# Fitting a nanobody to a greasy ridge among charges

This site on a VOC domain-containing protein asks a binder to do two things at once: cover an exposed stretch of hydrophobic side chains and accommodate the arginines and acids around it. Burying nonpolar surface is generally favorable, while burying a charge without a partner is costly.

Target sequence: MAAVVRCQHICLLTDRLRETRDFYANTLGLTPAYYDETVGVLAITLADGFVLRFEAKGPPEPDGIRFIGLELSSFEAVDDLYEELARRILIVEDLRARYATAKGPYGFIIADPNGYRLKLFKYGPKVQP

Starting nanobody: QVQLQESGGGLVQAGGSLRLSCAASGRTEGIYMAAWFRQTPGKEREFVAAIRMDGSGPLYADSVKGRLTISRGNAKNTVSLQMNVLKPDDTAVYYCAAEVGTDGELQLYWGQGTQVTVSS

Predicted structure:
Amino acid sequence: MAAVVRCQHICLLTDRLRETRDFYANTLGLTPAYYDETVGVLAITLADGFVLRFEAKGPPEPDGIRFIGLELSSFEAVDDLYEELARRILIVEDLRARYATAKGPYGFIIADPNGYRLKLFKYGPKVQP
Amino acid sequence: QVQLQESGGGLVQAGGSLRLSCAASGRTEGIYMAAWFRQTPGKEREFVAAIRMDGSGPLYADSVKGRLTISRGNAKNTVSLQMNVLKPDDTAVYYCAAEVGTDGELQLYWGQGTQVTVSS
């Protein structure tokens, strides 16, 4: 019997591939592993090997995806990114107060150029007794 | 530099409707996304809705889904918020915001706000 070993990637639609590349690379600091406008592919490989892939094959379809959880390396990284982004882009939801002392996703939610919601977080609590 | 001007606020009875409008002027060619936020005294500004300037991808806060609709306005560089079945809890100052960008660099601009008051 075959067994699934991991979720290796997800592929999302976009009709704004260059803007998507620029957002992930410049706004989130996620340098693409692969980008080709002619083929119509952007691929971002995270530290654990998971690939966030975009294909220029149609309009984005964000409504079926509640959010994509992107875990940061530390609570300080979450706060630093929030302070950098909050003056430049819309914060769809701020979860930091809710999970500062409680177990859960200490972080915040933004949207990429396609409307895909990204939860940028670290599992808490941030403040440990 | 982008300037945002809200209009359409006012006093309305519960169950009523209002249509807010936001017009952008200045260097508008870089406006990427427009949004509405609202704020009640003593609370932080709350996201309400956003839309891409091409009219696609409307996003809504969970608290307003089904009653509030964001859309492109008829005039160039205009965004509207249709507000139906208004409740006293919708009383707030409503702010227009715009993300303005060139090649991956984004900047957020705010309007001055328009008061919406919903009487019971």
């Amino acid at each position: 019997m075959a067994a699934v070993v991991r979720c290796q990637h997800i592929c999302l639609l976009t009709d704004r591939l260059r803007e998507t590349r620029d957002f992930y690379a410049n706004t989130l600091g996620l340098t693409p592993a692969y980008y080709d406008e002619t083929v119509g592919v952007l691929a971002i490989t995270l530290a654990d090997g998971f690939v966030l892939r975009f294909e220029a094959k149609g309009p984005p379809e964000p409504d079926g995806i509640r959010f994509i959880g992107l875990e940061l390396s530390s609570f300080e990284a979450v706060d630093d990114l929030y302070e950098e982004l909050a003056r430049r882009i819309l914060i769809v939801e701020d979860l930091r107060a809710r999970y500062a002392t409680a177990k859960g996703p200490y972080g915040f939610i933004i949207a990429d150029p396609n409307g895909y919601r990204l939860k940028l977080f670290k599992y808490g609590p941030k403040v440990q007794p | 530099q982008v300037q945002l001007q809200e209009s359409g606020g006012g006093l309305v009875q519960a169950g009523g409707s209002l249509r807010l409008s936001c017009a952008a002027s200045g260097r508008t060619e870089g406006i990427y996304m427009a949004a509405w936020f609202r704020q009640t005294p003593g609370k932080e500004r709350e996201f309400v809705a956003a839309i891409r300037m091409d009219g696609s991808g409307p996003l809504y806060a969970d608290s307003v889904k089904g009653r509030l609709t964001i859309s492109r306005g008829n005039a160039k560089n205009t965004v509207s918020l249709q507000m139906n079945v208004l409740k006293p809890d919708d009383t707030a100052v409503y702010y227009c915001a715009a993300e303005v960008g060139t090649d991956g660099e984004l900047q957020l601009y705010w309007g001055q706000g328009t008061q919406v008051t919903v009487s019971s």

Residues are numbered sequentially along each chain, without an antibody numbering scheme. Every structure and effect on binding here comes from a computational prediction, with nothing measured.

At the start, binder Met33, Ala35, Phe37, Glu99 and Leu108 surround target Leu90, which forms a hydrophobic ridge with Ile89 and Val92. The binder's CDR2 loop faces target Arg16 and Pro113. Each round modifies the current lead, initially this starting nanobody.

## Round 1: Y32D/L108Y

Problem: What happens with Y32D/L108Y, which puts an acid in CDR1 and an aromatic ring in CDR3?

Solution: The pair is expected to reduce affinity sharply. In the current lead, binder Tyr32 rests against target Glu19 and Pro113, while Leu108 lies along target Arg88, Ile89 and Leu90. The variant cannot be placed reliably, so its contacts are unknown, and this round alone cannot apportion the loss.

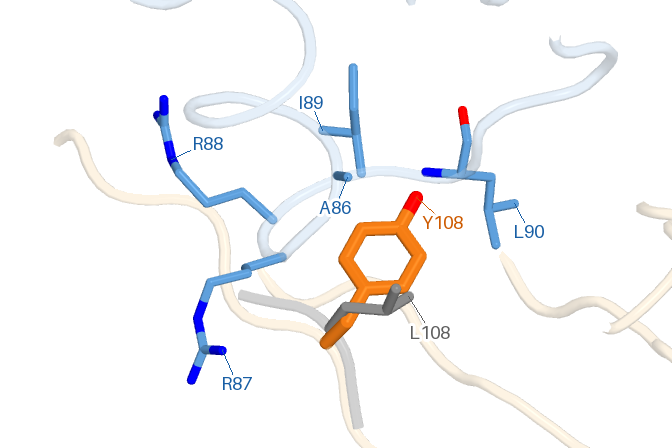
L108Y overlaid on the earlier pose near target Arg88, Ile89 and Leu90, with the old side chain gray, the new one orange and target residues blue. The close-ups each come from a single predicted structure, whose polar contacts are dashed; the text counts only contacts that most of the models share.

## Round 2: R52D/G104L

Problem: How does R52D/G104L fare, reversing a CDR2 charge and giving a CDR3 glycine a side chain?

Solution: The predicted effect is strongly negative. Binder Arg52 sits near the similarly charged target Arg16, but also touches Pro113 and hydrogen-bonds to its backbone. Binder Gly104 grazes target Asp22, Asn26 and Thr27. No trustworthy complex emerges; losing the arginine's contacts or the glycine's flexibility could be responsible.

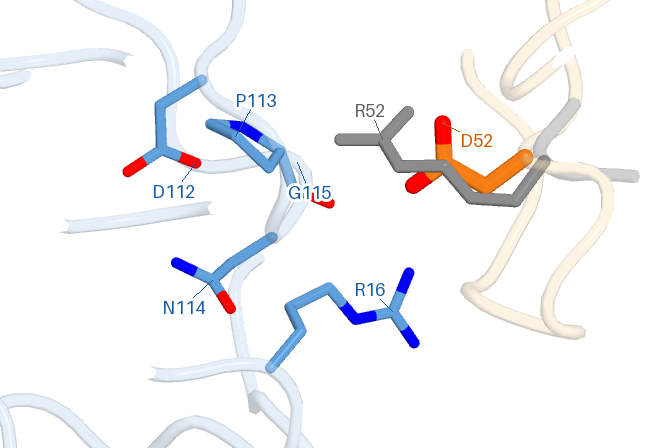
R52D overlaid on the earlier pose beside target Arg16 and Pro113.

## Round 3: L108Y

Problem: What does the CDR3 substitution L108Y do alone?

Solution: The modelled interaction gets much weaker. Even with binder Tyr32 intact, replacing the leucine against target Arg88, Ile89 and Leu90 leaves the binding mode unresolved. Tyrosine may be the wrong shape for this spot.

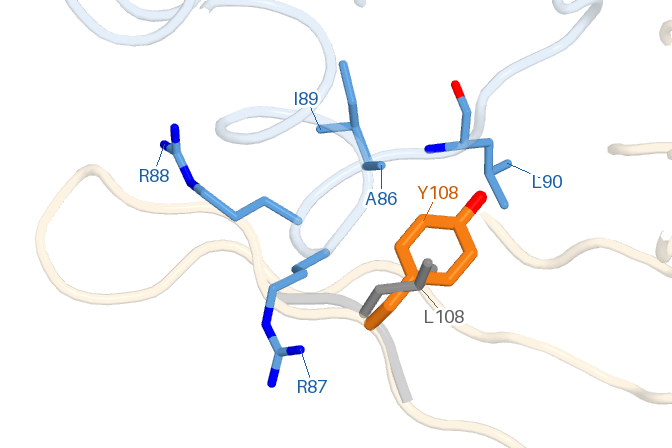
L108Y superimposed on the earlier pose along target Ala86 through Leu90.

## Round 4: L108D

Problem: How does L108D, a small acid near target Arg88, compare?

Solution: It is predicted to be very harmful. A salt bridge is conceivable, but no dependable structure supports one. Aspartate probably cannot replace leucine's nonpolar contact with target Ile89 and Leu90.

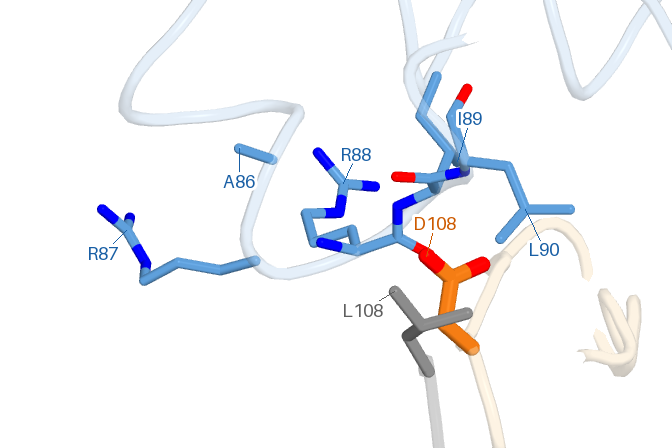
L108D beside target Arg88, Ile89 and Leu90.

## Round 5: L108F

Problem: What about L108F, which keeps the position hydrophobic?

Solution: Predicted affinity falls steeply, and the nanobody again has no clear placement. Since phenylalanine lacks tyrosine's hydroxyl, the result suggests that leucine's fit against the ridge depends on shape as well as greasiness.

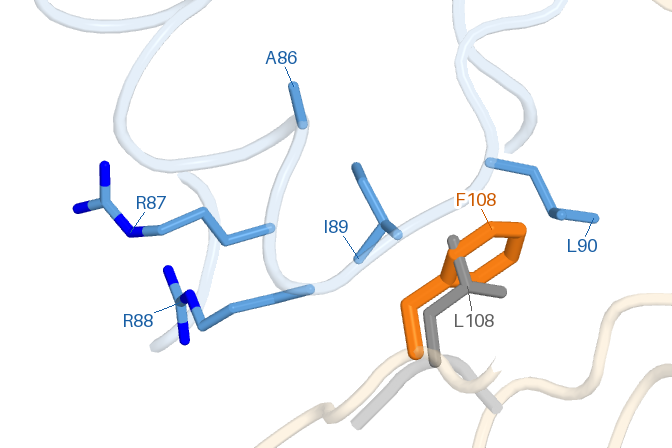
L108F with target Ala86 through Leu90.

## Round 6: Y32E/A35T

Problem: What follows from Y32E/A35T, two substitutions in CDR1?

Solution: Together they are expected to reduce affinity greatly. Glutamate would put a negative charge where binder Tyr32 meets target Glu19, and threonine would add bulk where Ala35 meets target Leu90. Either could hurt, but the variant's geometry is uncertain and neither is tested alone.

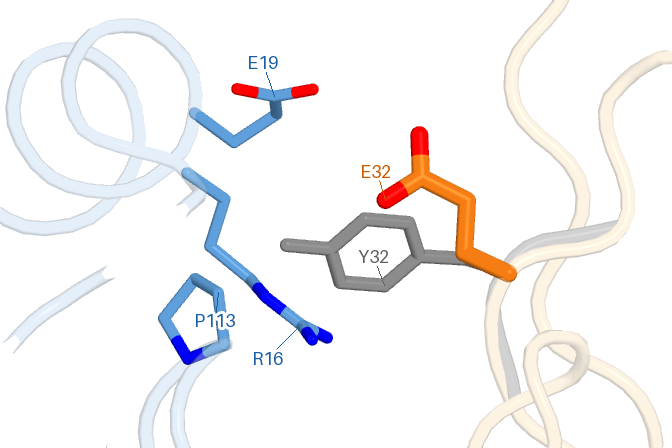
Y32E overlaid on the earlier pose near target Arg16, Glu19 and Pro113.

## Round 7: R52F

Problem: How does CDR2 respond to R52F, an uncharged ring near target Arg16?

Solution: The modelled interaction weakens drastically, with no reliable pose. Phenylalanine removes the like charge, but its side chain cannot hydrogen-bond to the backbone of target Pro113. Arginine's polar contact may be worth more than its repulsion costs.

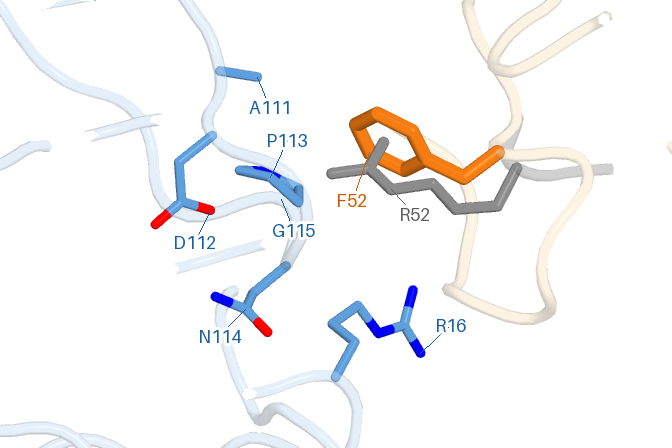
R52F near target Arg16 and Pro113.

## Round 8: L106Y

Problem: What does L106Y, a tyrosine elsewhere in CDR3, do?

Solution: It is expected to enhance affinity substantially, and the variant becomes the current lead. Binder Leu106 leans on target Arg88 and Ile89; tyrosine keeps the Ile89 contact and makes a backbone hydrogen bond to Arg88.

Its neighbors gain too. The backbones of binder Asp103 and Gly104 bond to target Asn26 and Thr27, respectively, and Glu105 forms a salt bridge with target Arg88. The benefit may come from the whole loop settling better.

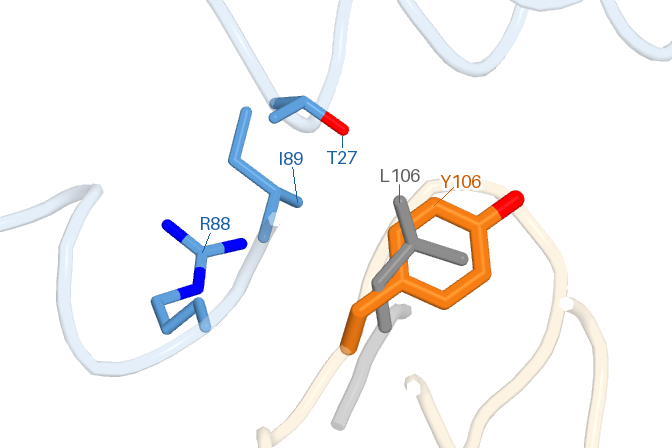
L106Y among target Thr27, Arg88 and Ile89.

## Round 9: Y106Q

Problem: What if Y106Q exchanges that ring for a flexible amide?

Solution: The predicted effect is heavily negative. Glutamine hydrogen-bonds to target Thr27 and Arg88 and lies against Arg88 and Ile89. However, binder Glu105 loses its salt bridge and Glu99 loses its packing against target Leu90. Those losses plausibly outweigh the new local bonds.

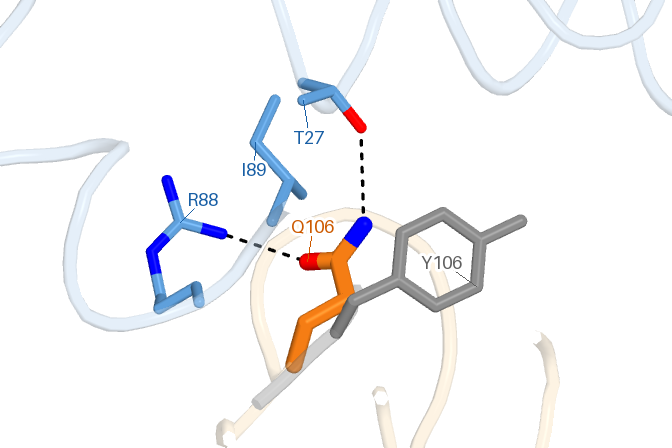
Y106Q with target Thr27, Arg88 and Ile89.

## Round 10: D103K

Problem: How does the CDR3 charge reversal D103K play out?

Solution: It is predicted to be helpful and joins L106Y in the current lead. Binder Asp103 sits close to target Asp22; lysine removes this likely repulsion while keeping the backbone hydrogen bond to Asn26. It forms no salt bridge itself, though binder Arg52 gains one with target Glu19.

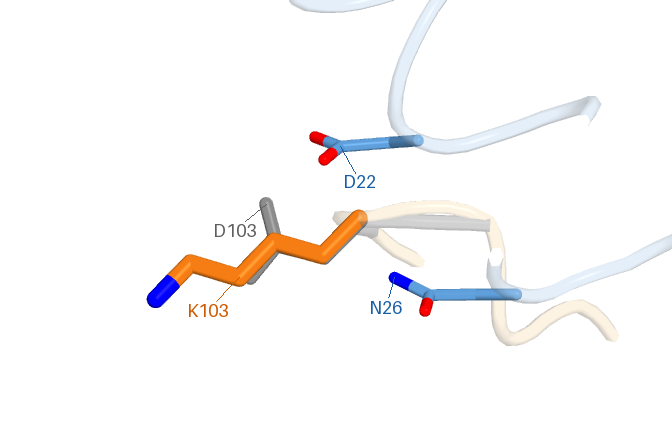
D103K near target Asp22 and Asn26.

## Round 11: L108V

Problem: What comes of L108V, a shorter branched side chain?

Solution: Modelled binding becomes far weaker. Binder Leu108 now spans target Arg87 through Leu90 and shares a backbone-to-backbone hydrogen bond with Arg87. Valine yields no convincing complex. With smaller, aromatic and acidic replacements all losing, leucine's particular shape seems to matter.

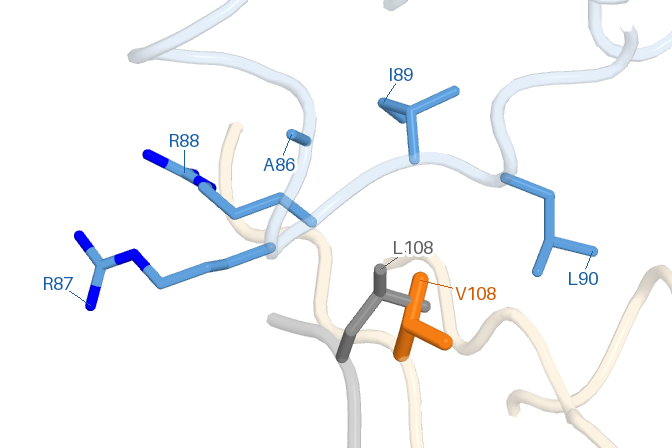
L108V alongside target Arg87 through Leu90.

## Round 12: Y106D/L108F

Problem: What does Y106D/L108F do to the CDR3 face that meets the ridge?

Solution: A large drop in affinity is expected. Both original residues touch target Ile89, and the variant's contacts cannot be established. L108F is already damaging in the starting design, so this says little about aspartate alone.

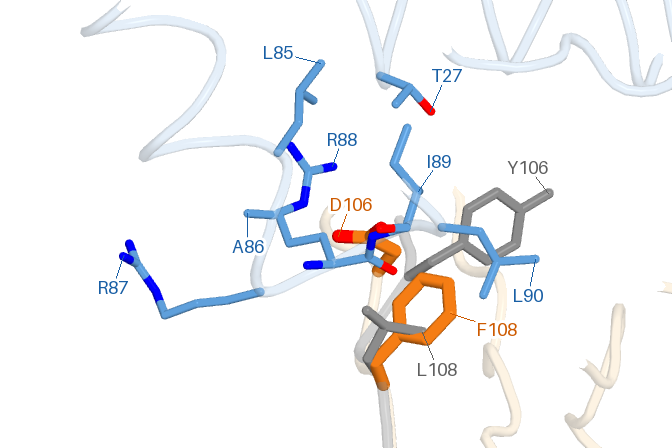
Y106D/L108F overlaid on the earlier pose near target Thr27 and Leu85 through Leu90.

## Round 13: E105D

Problem: Does shortening a CDR3 acid with E105D matter?

Solution: It is predicted to be harmless, with no clear gain, so the current lead keeps Glu105. Aspartate only brushes target Arg88, where glutamate makes a salt bridge. That bridge appears dispensable, so its loss probably does not explain round 9 by itself.

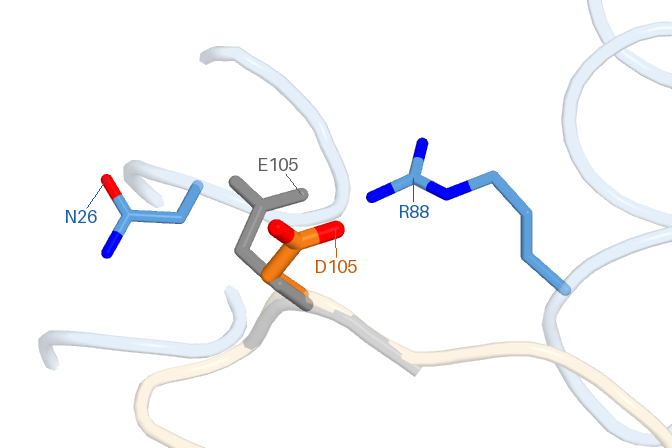
E105D near target Asn26 and Arg88.

## Round 14: A97Q

Problem: What is the effect of A97Q, a longer side chain at the base of CDR3?

Solution: The predicted effect is severely negative. Binder Ala97 makes only glancing contact with target Leu90. Glutamine might crowd that region or bury a polar group, but without a credible pose the cause stays open.

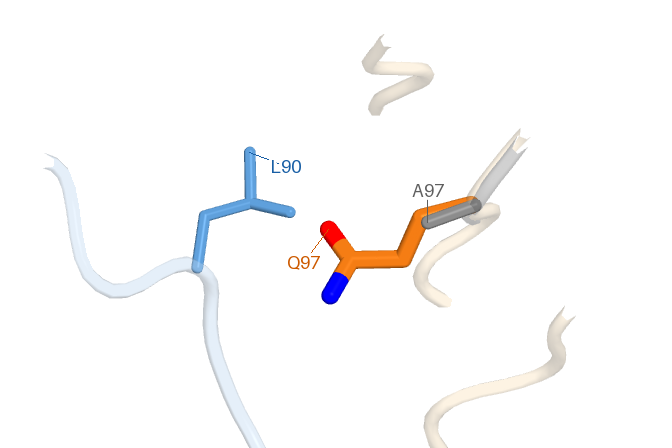
A97Q overlaid on the earlier pose beside target Leu90.

## Round 15: R52G/L59F

Problem: How does R52G/L59F fare, removing one CDR2 side chain and enlarging another?

Solution: The combination is predicted to be highly harmful. Glycine cannot make binder Arg52's salt bridge with target Glu19, and phenylalanine adds bulk where Leu59 skims target Ala111 and Gly115. The complex is unresolved, and the two effects cannot be separated.

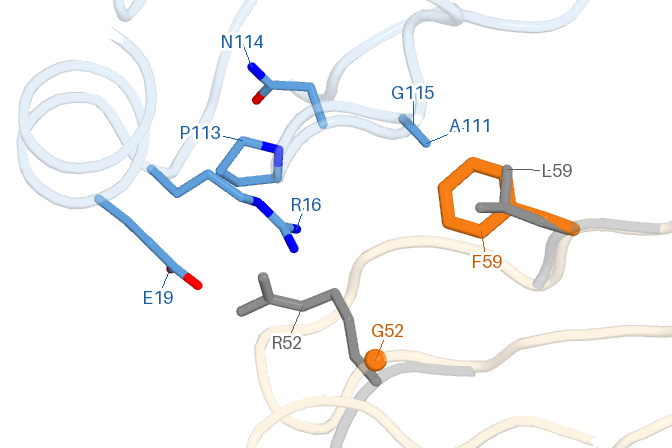
R52G/L59F overlaid on the earlier pose near target Arg16, Glu19, Ala111 and Gly115.

## Round 16: G104S/Y106N

Problem: What happens when G104S/Y106N puts two small polar residues in CDR3?

Solution: The modelled interaction gets considerably weaker. Binder Gly104's backbone bonds to target Thr27 and Arg88 give way to serine's faint contact with Asn26, although asparagine still touches Ile89. Binder Tyr32 and Lys103 also lose hydrogen bonds. The loop may need glycine's flexibility, tyrosine's bulk, or both.

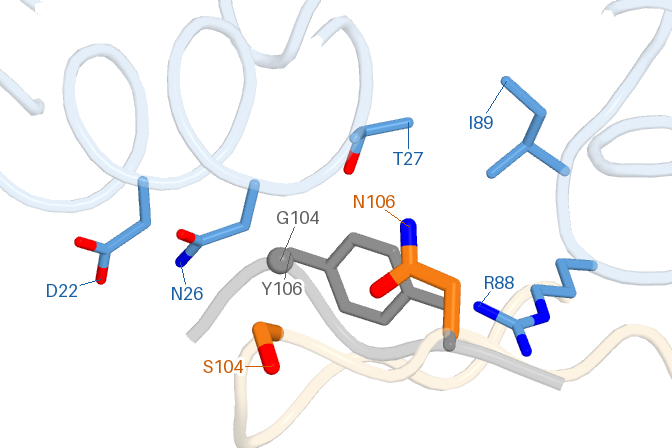
G104S/Y106N among target Asp22, Asn26, Thr27, Arg88 and Ile89.

## Round 17: G57I/G101L

Problem: What results from G57I/G101L, which adds hydrophobic side chains to CDR2 and CDR3?

Solution: The pair is expected to enhance affinity and is carried forward. Neither glycine contacts the target consistently, whereas Ile57 reaches target Pro60 and Pro62 and Leu101 rests on target Glu19.

Polar contacts also shift. Binder Arg52 trades target Glu19 for Asp15, Tyr32 moves its hydrogen bond from target Glu19 to the Pro113 backbone, Asp54 pairs with target Arg16, and Lys103 loses its bond to target Asn26. Added packing is a plausible explanation, though neither substitution can be credited alone.

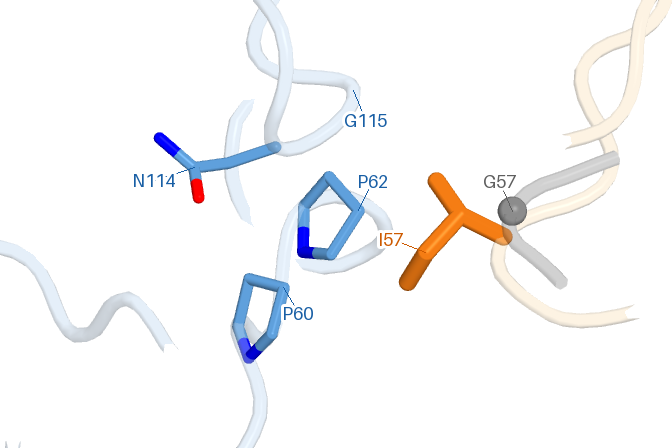
G57I near target Pro60 and Pro62.

## What this target wants

The best design carries G57I/G101L/D103K/L106Y. It is predicted to bind far better than the start, with a confidently modelled interface.

Final nanobody: QVQLQESGGGLVQAGGSLRLSCAASGRTEGIYMAAWFRQTPGKEREFVAAIRMDGSIPLYADSVKGRLTISRGNAKNTVSLQMNVLKPDDTAVYYCAAEVLTKGEYQLYWGQGTQVTVSS

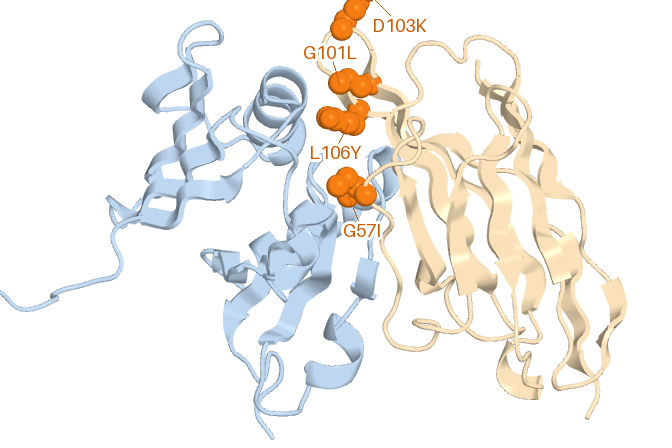
The final complex, with the target pale blue, the binder pale orange and side chains that differ from the start as orange spheres.

The predictions favor a closely fitted cover for the ridge: binder Met33, Ala35, Phe37, Glu99 and Leu108 around target Leu90, with Phe47 on target Val92. Position 108 prefers leucine to every alternative tried. Position 106 favors tyrosine, which ends up against target Asp22, Phe23 and Ile89 and hydrogen-bonds to the Glu19 backbone.

Around that core, the models favor arginine at binder position 52, lysine over aspartate at 103, and isoleucine at 57 together with leucine at 101. Either acid serves at 105. Keeping Tyr32 and Gly104 looks prudent, although both are changed only in pairs. The predictions argue against resizing Leu108, putting glutamine at 97, or trading the ring at 106 for a smaller polar side chain.